# Fitting a minibinder to the strands of an OB fold

A protein surface built from β strands poses a mixed chemical problem. Its exposed backbone groups and charged side chains need polar partners when water is pushed aside, while its nonpolar atoms are best covered closely. The target here, the nucleic acid binding OB-fold protein (tRNA/helicase-type) from Methanohalobium, has all of these close together.

Target sequence: MAFSLALISYSLFSIDDESGYVVGNVTAVNEKGDKFAVTIEDAEGYYEDEIGNQAGFGVENFTIVETEIVMGKKLKVTYTEIDGKVSAIRIEKYGN

The binder has 80 residues and meets the target mainly through its third strand and second helix.

Starting binder sequence: ELKRKEIIKNLVREIYPGEPDVRLRVDENGDKYLRISVGDEIIYIPVPNDVEADEDGEDLNLSEEDLAKVIAIVRFFLLN

Computed backbone of the complex, before any changes:
């Protein structure tokens, strides 16, 4: 039993599925703190053709949060997209 | 001539359980935001400071662009 659980956990950790990044100002948060949105100023990957639109992200247990997610703050969000679900991998301050 | 608040509420009713509440609020710095609550979700969305609610609190003078942003944000938070 422990062998099977370790294999499953190991498999999940070994998948690196970084889909890109977004730079933008925070334009929405929720009370739970598990989701936020930004207006896209610069992007690579999944959001690369969406400058000016809203990018939404989930904040997960694996998300590295290096700065506060507050309305109006400019962030760089590195993210993964799996089956339409977009989750932040790393959230860092962008510029001043 | 459907009011902007009702457009937002109707979207919410289509995609999430509960009765939506949409309010225009002002923070401690004087900056305006929408507070949209439904079921277990509460969403905060900044809006321009020239946005006002009507006398009844039932209409908001959101631009088409701002309404589209709010709709996109609401869909993300409630469908994910």
């Amino acid at each position: 039993m422990a062998f099977s659980l370790a294999l499953i956990s190991y498999s999940l950790f070994s998948i690196d599925d970084e889909s890109g990044y977004v730079v933008g100002n925070v334009t929405a948060v929720n009370e739970k703190g598990d989701k936020f949105a930004v207006t896209i100023e610069d992007a690579e990957g999944y959001y690369e053709d969406e400058i000016g639109n809203q990018a939404g992200f989930g904040v997960e247990n694996f998300t590295i949060v290096e700065t506060e997610i507050v309305m109006g703050k400019k962030l760089k969000v590195t993210y993964t997209e799996i089956d339409g679900k977009v989750s932040a991998i790393r959230i860092e301050k962008y510029g001043n | 001539e459907l009011k902007r608040k009702e457009i937002i509420k109707n979207l919410v009713r289509e995609i999430y359980p509960g009765e939506p509440d949409v309010r225009l609020r002002v923070d401690e710095n004087g900056d305006k935001y929408l507070r949209i609550s439904v079921g277990d979700e509460i969403i905060y969305i900044p809006v321009p400071n020239d946005v006002e609610a009507d006398e009844d609190g039932e209409d908001l003078n959101l631009s088409e662009e701002d309404l589209a942003k709010v709709i996109a944000i609401v869909r993300f938070f409630l469908l994910n």

All structures here are predictions, and every change in binding is computed from them rather than measured. Each candidate is made from the working design, the best one so far, and is compared with it.

## The strand and helix facing the target

Problem: What follows from combining E41Q and I43R in binder strand 3 with K69M in helix 2?

Solution: Predicted binding is greatly reduced. In the starting design, binder E41 hydrogen-bonds to target N30 and forms a salt bridge with target K35, although it also lies near the like-charged target D34. Binder I43 and K69 only graze the target. Glutamine gives up the negative charge and arginine adds a positive one, which may be unwelcome near a target lysine. However, the candidate cannot be placed reliably on the target, and no single mutation can be blamed.

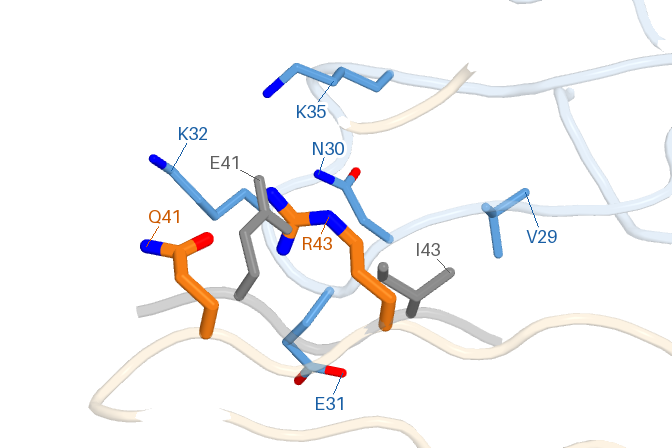
E41Q and I43R are laid onto the earlier design's pose, with old side chains gray, new ones orange, and target V29, N30, E31, K32 and K35 blue. Each close-up shows one of several predicted models, with close polar atoms joined by dashes; a bond that most other predictions lack is treated as absent in the text.

Problem: How does F77A, which replaces a ring on helix 2 with a methyl group, affect the design?

Solution: The modelled interaction gets much weaker. Binder F77 rests against target A28, V29, N30, K35 and F36, and with alanine there is no dependable bound arrangement. A methyl group probably cannot fill the space that the ring covers across these strands.

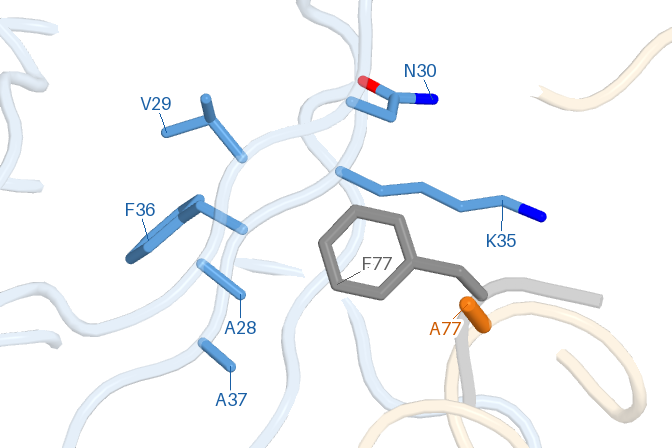
F77A is shown with target A28, V29, N30, K35, F36 and A37.

Problem: What about a branched hydrophobic side chain at the same position, F77I?

Solution: This mutation is predicted to be damaging, though less so than alanine. Binder I77 still touches target K35 and F36 and adds a backbone hydrogen bond to that lysine, but it no longer reaches target A28, V29 or N30. New contacts elsewhere, including binder I73 against target A37, do not compensate. Shape and reach appear to matter as well as hydrophobicity.

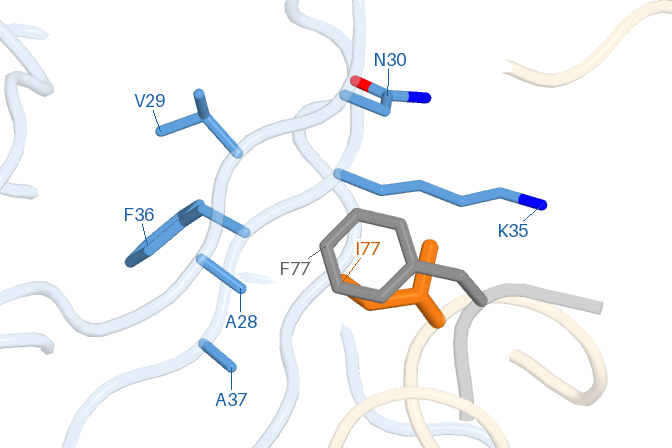
F77I appears beside target A28, V29, N30, K35, F36 and A37.

Problem: Y44K puts a positive charge in strand 3. What is the effect?

Solution: Predicted binding is sharply reduced. Binder Y44 lies against target V29, N30, E31 and M71 and hydrogen-bonds to E31. Lysine retains only the backbone pairing with target V29 and forms no salt bridge with the nearby glutamate. A flexible, charged chain seems a poor substitute for a broad ring.

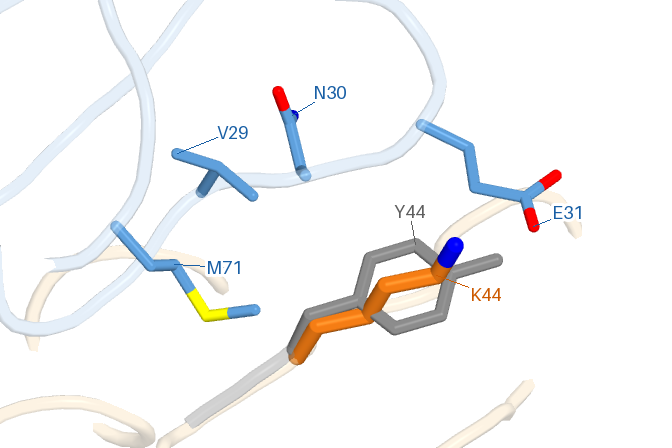
Y44K is drawn with target V29, N30, E31 and M71.

Problem: What does K69M, on helix 2, do by itself?

Solution: It is predicted to be tolerated, with no clear gain, so the starting design stays. Binder K69 scarcely reaches target T39 and Q54, whereas methionine settles against Q54. This suggests that the first candidate's loss involves its strand mutations.

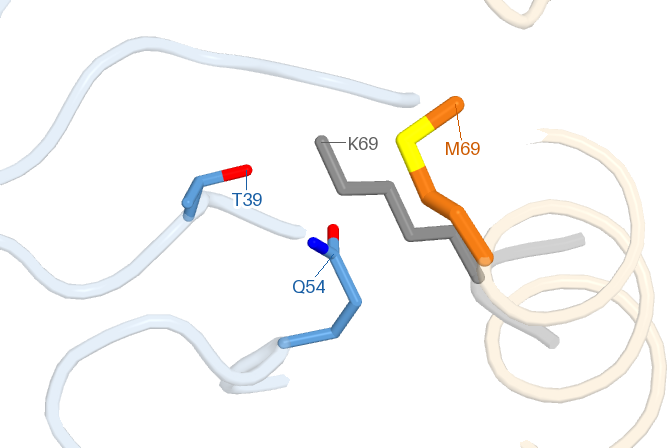
K69M is shown near target T39 and Q54.

Problem: How do I42W and I45L in strand 3 fare together with F77M in helix 2?

Solution: The combination is predicted to be severely damaging. Binder I42 normally pairs its backbone with target E31 and leans on that residue, I45 makes only glancing contact, and F77 covers the patch around target F36. The candidate has no trustworthy docked structure, so the effects of adding tryptophan's bulk, reshaping position 45 and losing the phenyl ring cannot be separated.

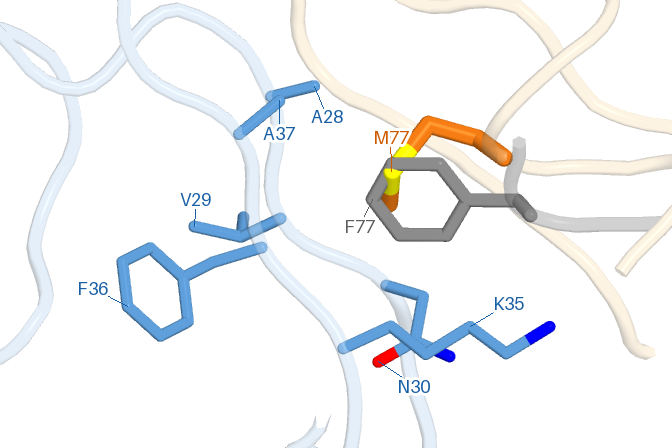
F77M is pictured with target A28, V29, N30, K35, F36 and A37.

Problem: What happens with the polar mutations E41N and I42E in strand 3 and K69N in helix 2?

Solution: The modelled interaction becomes far weaker. E41N removes the charge that pairs with target K35, and I42E puts an acid where isoleucine lies against the acidic target E31. Repulsion is plausible, but with K69N also present and the binder's placement uncertain, it remains a guess.

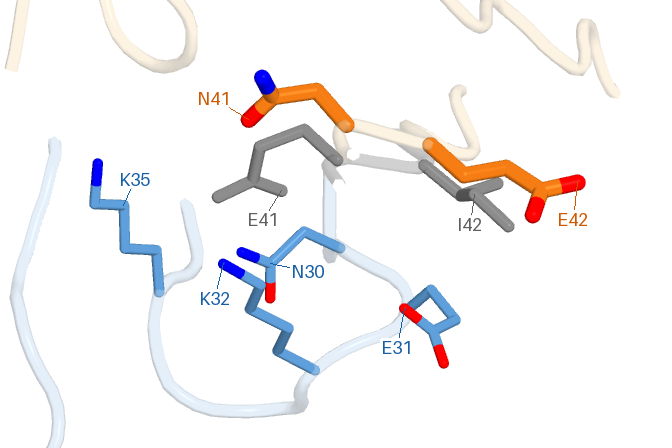
I42E and E41N are shown with target N30, E31, K32 and K35.

## Along the paired strands

Problem: How does the design respond to I45S, a small polar replacement in strand 3?

Solution: Predicted binding is essentially unchanged, and the mutation is not kept. Binder I45 only brushes target T27, A28 and M71, while serine hydrogen-bonds to the backbone of T27. That bond may merely repay the cost of taking polar groups out of water.

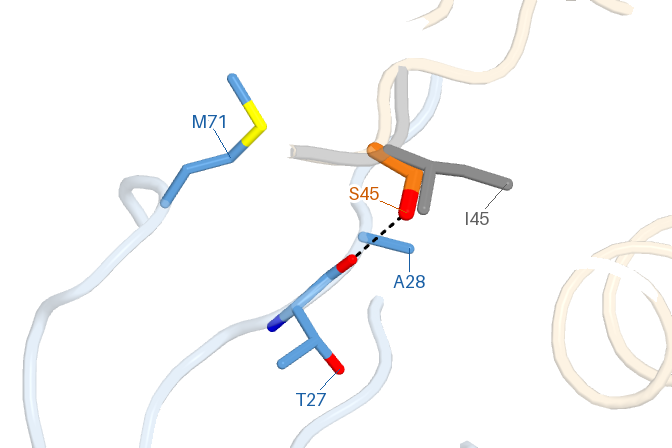
I45S appears with target T27, A28 and M71.

Problem: Valine generally suits β strands. What does Y44V do?

Solution: Predicted binding is reduced. Binder V44 preserves the backbone bond to target V29 and touches target M71, but loses the ring's packing along target V29, N30 and E31 and its hydrogen bond to E31. A new salt bridge from binder R35 to target E31 does not make up the difference. Valine is probably too short to cover this stretch.

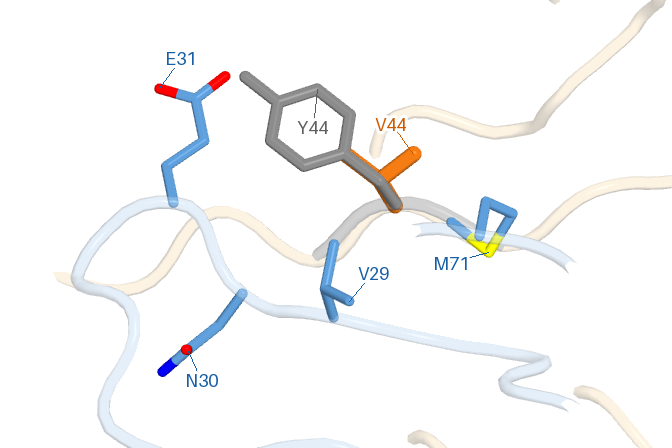
Y44V is drawn beside target V29, N30, E31 and M71.

Problem: Farther along strand 3, what is the result of P46Y?

Solution: Predicted binding is improved, and this candidate becomes the working design. Binder P46 sits against target T27 and M71. Tyrosine keeps the M71 contact and adds a backbone-to-backbone hydrogen bond with T27. Proline has no amide hydrogen to donate, so replacing it probably lets the strand pairing extend. Meanwhile, binder E41 gains contact with target K32, and binder Y44 loses its packing against target N30 and M71.

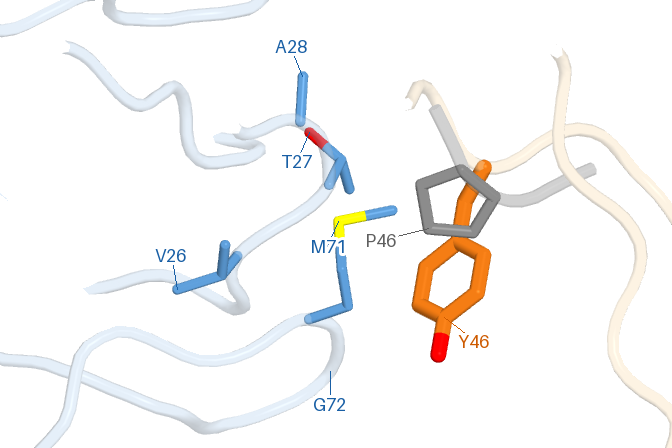
P46Y is shown with target V26, T27, A28, M71 and G72.

Problem: What comes of E41W and Y46V in strand 3, joined by I73T in helix 2?

Solution: The modelled interaction gets weaker. Binder V46 maintains the backbone bond to target T27. Binder W41 lies against target N30 and K35 but lacks glutamate's hydrogen bond to N30, and binder T73 trades packing against target Q54 for a hydrogen bond. The salt bridge between binder D40 and target K32 also disappears. Lost charge pairing or lost nonpolar surface could each contribute.

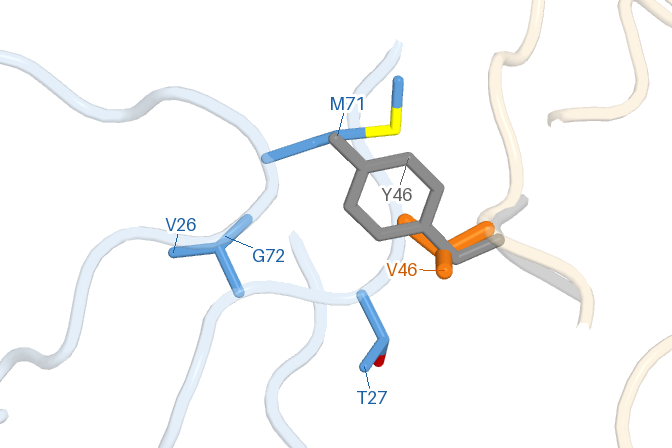
Y46V is pictured near target V26, T27, M71 and G72.

Problem: What comes of Y44F and Y46S in strand 3, joined by K69M in helix 2?

Solution: The set is predicted to be advantageous, and all three mutations enter the working design. Binder F44 gives up tyrosine's hydrogen bond to target E31, but now covers target N30 and M71 as well as V29 and E31. Binder S46 holds the backbone bond to target T27 and touches that residue instead of M71, so the pairing needs no large side chain.

Binder M69 meets target Q54 and binder Y33 reaches target M71, while binder E41 loses contact with target K32. K69M alone makes little difference in the starting design, which hints that the strand mutations matter more, but neither is tested separately.

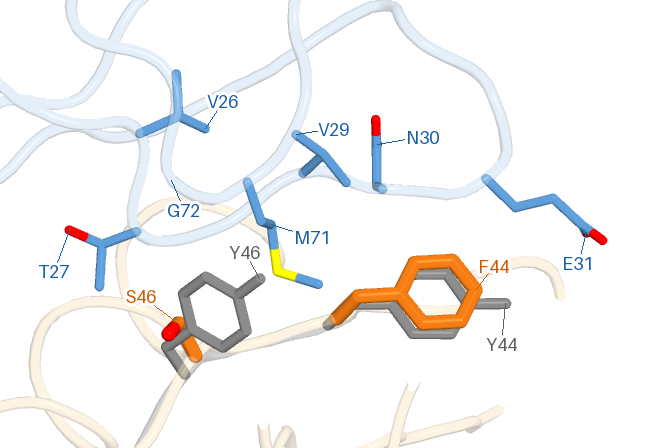
Y44F and Y46S appear with target V26, T27, V29, N30, E31, M71 and G72.

## The helix face and its neighbors

Problem: How does E41A in strand 3 combine with M69W and F77M in helix 2?

Solution: Predicted binding is greatly reduced. Binder W69 still meets target Q54, and binder M77 touches the same residues as phenylalanine while adding a backbone hydrogen bond to target K35. Binder A41, however, loses the polar links to target N30 and K35, and the salt bridge from binder D40 to target K32 goes too. These losses may explain the drop, although methionine could also fit its patch less snugly than a ring.

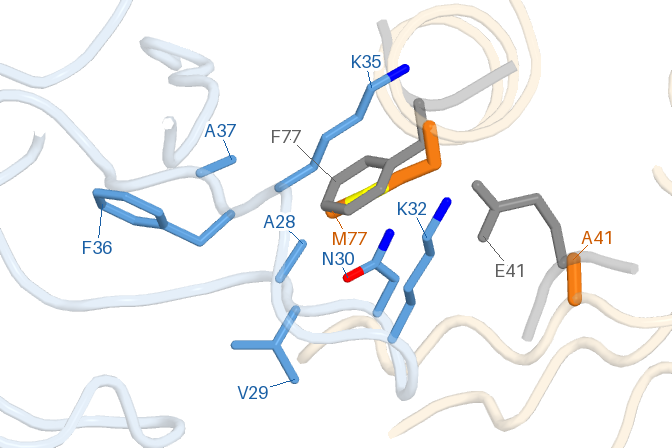
F77M and E41A are drawn with target A28, V29, N30, K32, K35, F36 and A37.

Problem: I45A in strand 3 and M69L and I73M in helix 2 all keep their positions nonpolar. What is their joint effect?

Solution: They are predicted to be damaging. Binder position 45 remains marginal, L69 hardly reaches target Q54, and M73 keeps target A28 and Q54 but loses T27. Binder Y33 and F44 both lose contact with target M71, and binder E41 switches its salt bridge from target K35 to K32. Looser packing overall is a reasonable inference.

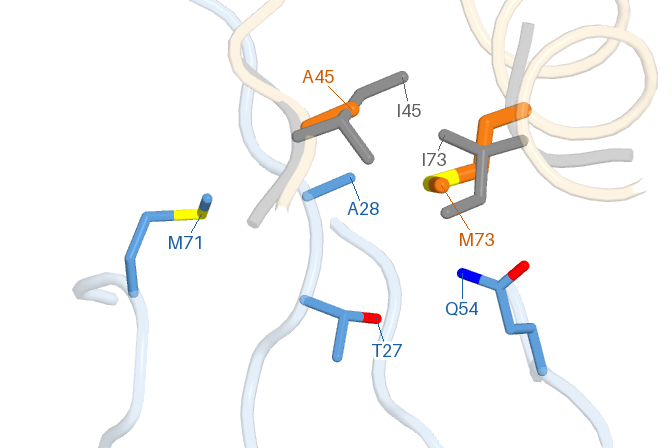
I73M and I45A are shown beside target T27, A28, Q54 and M71.

Problem: What happens when the loop mutation D40F accompanies M69R and F77Y in helix 2?

Solution: The modelled interaction gets much weaker. Binder F40 makes no lasting contact in place of the salt bridge to target K32, and binder E41 loses its hydrogen bond to target N30. Binder R69 still rests on target Q54. Binder Y77 hydrogen-bonds to the backbone of target A28 and K35, but no longer packs against A28 or F36. Accommodating the hydroxyl may be costly, though its effect is not isolated.

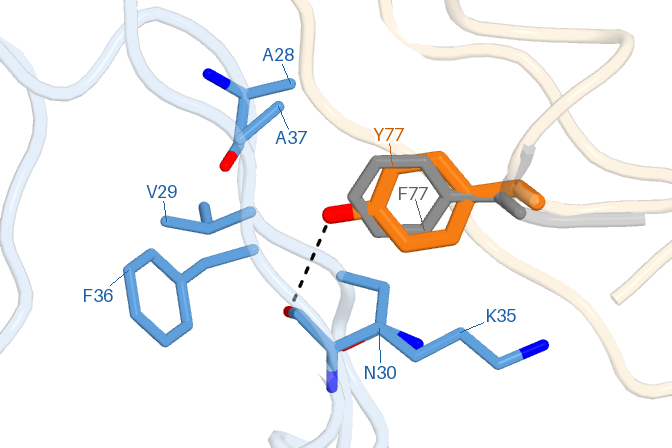
F77Y appears with target A28, V29, N30, K35, F36 and A37.

## The rim and its surroundings

Problem: How does S46N, a somewhat larger polar residue in strand 3, fare?

Solution: It is predicted to be tolerated but brings no clear benefit, so serine stays. Asparagine shifts the packing from target T27 to M71 while preserving the backbone bond to T27. Tyrosine, valine, serine and asparagine all make this bond, supporting the idea that the backbone matters most here.

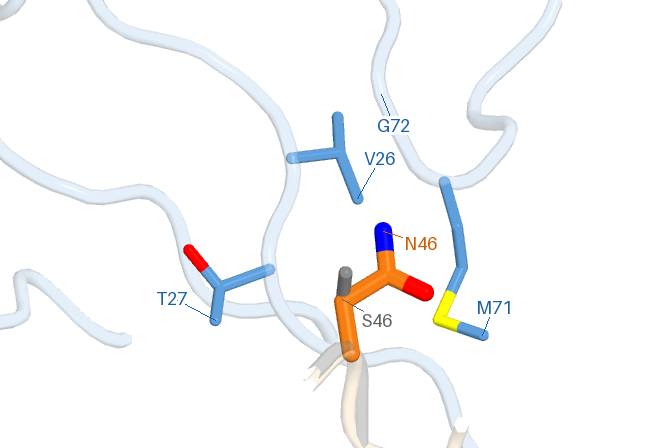
S46N is drawn with target V26, T27, M71 and G72.

Problem: What does P17G, which exchanges a rigid residue for a flexible one in a binder loop, do?

Solution: Predicted binding is about unchanged, and the mutation is not adopted. Neither residue has a persistent contact with the target. Binder E41 loses both its salt bridge to target K35 and its proximity to the like-charged target D34. These changes may offset each other, but the contacts do not show how the loop causes them.

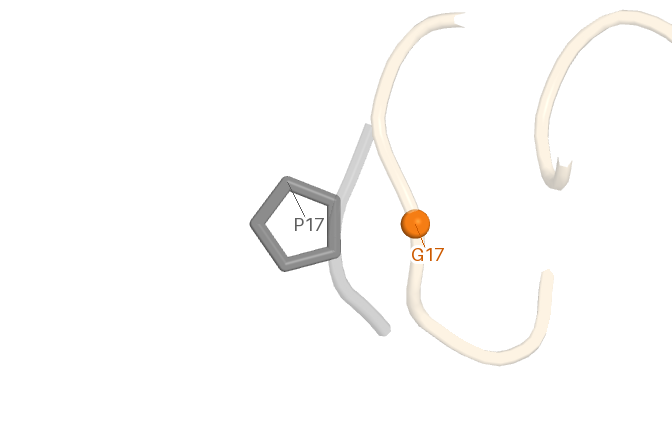
P17G is shown with no target residue close enough to be drawn.

## The whole interface

The best design overall carries Y44F, P46S and K69M relative to the start. Its predicted binding is greatly improved, and its interface is modelled with confidence.

Final binder sequence: ELKRKEIIKNLVREIYPGEPDVRLRVDENGDKYLRISVGDEIIFISVPNDVEADEDGEDLNLSEEDLAMVIAIVRFFLLN

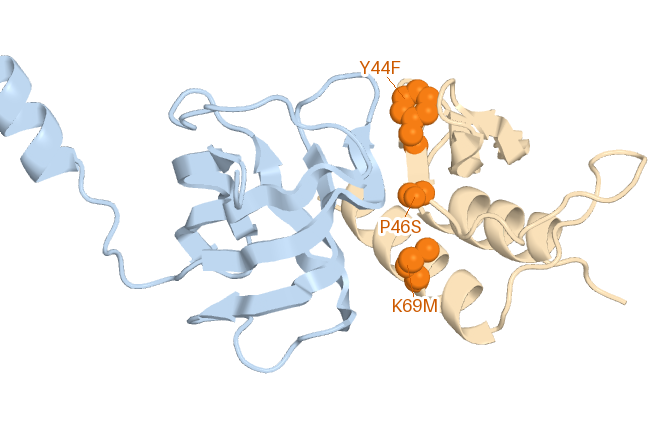
The whole final complex shows the target in pale blue, the binder in pale orange, and the side chains that differ from the start as orange spheres.

The predictions favor a binder strand whose positions 42, 44 and 46 pair through their backbones with target E31, V29 and T27. Position 46 accepts varied side chains, and proline is best avoided there. Position 44 does best with an aromatic ring, while lysine and valine both reduce predicted binding.

On the helix, the predictions favor phenylalanine at 77 over alanine or isoleucine, spanning target A28 to N30, K35 and F36. Binder I73 extends the nonpolar face toward target T27, A28 and Q54, and binder F76, which is never mutated, covers target K35, G56 and F57. Binder position 69 accepts lysine or methionine, and strand position 45 tolerates serine.

Near target K32 and K35, the predictions appear to favor the acidic binder residues D40 and E41, with nonpolar I42 alongside. Every candidate replacing one of these fares worse, although always in company with other mutations. Overall, the modelled site favors continuous backbone pairing, well-fitted rings at 44 and 77 and acids facing its lysines, and it disfavors giving up that packing for an extra polar contact.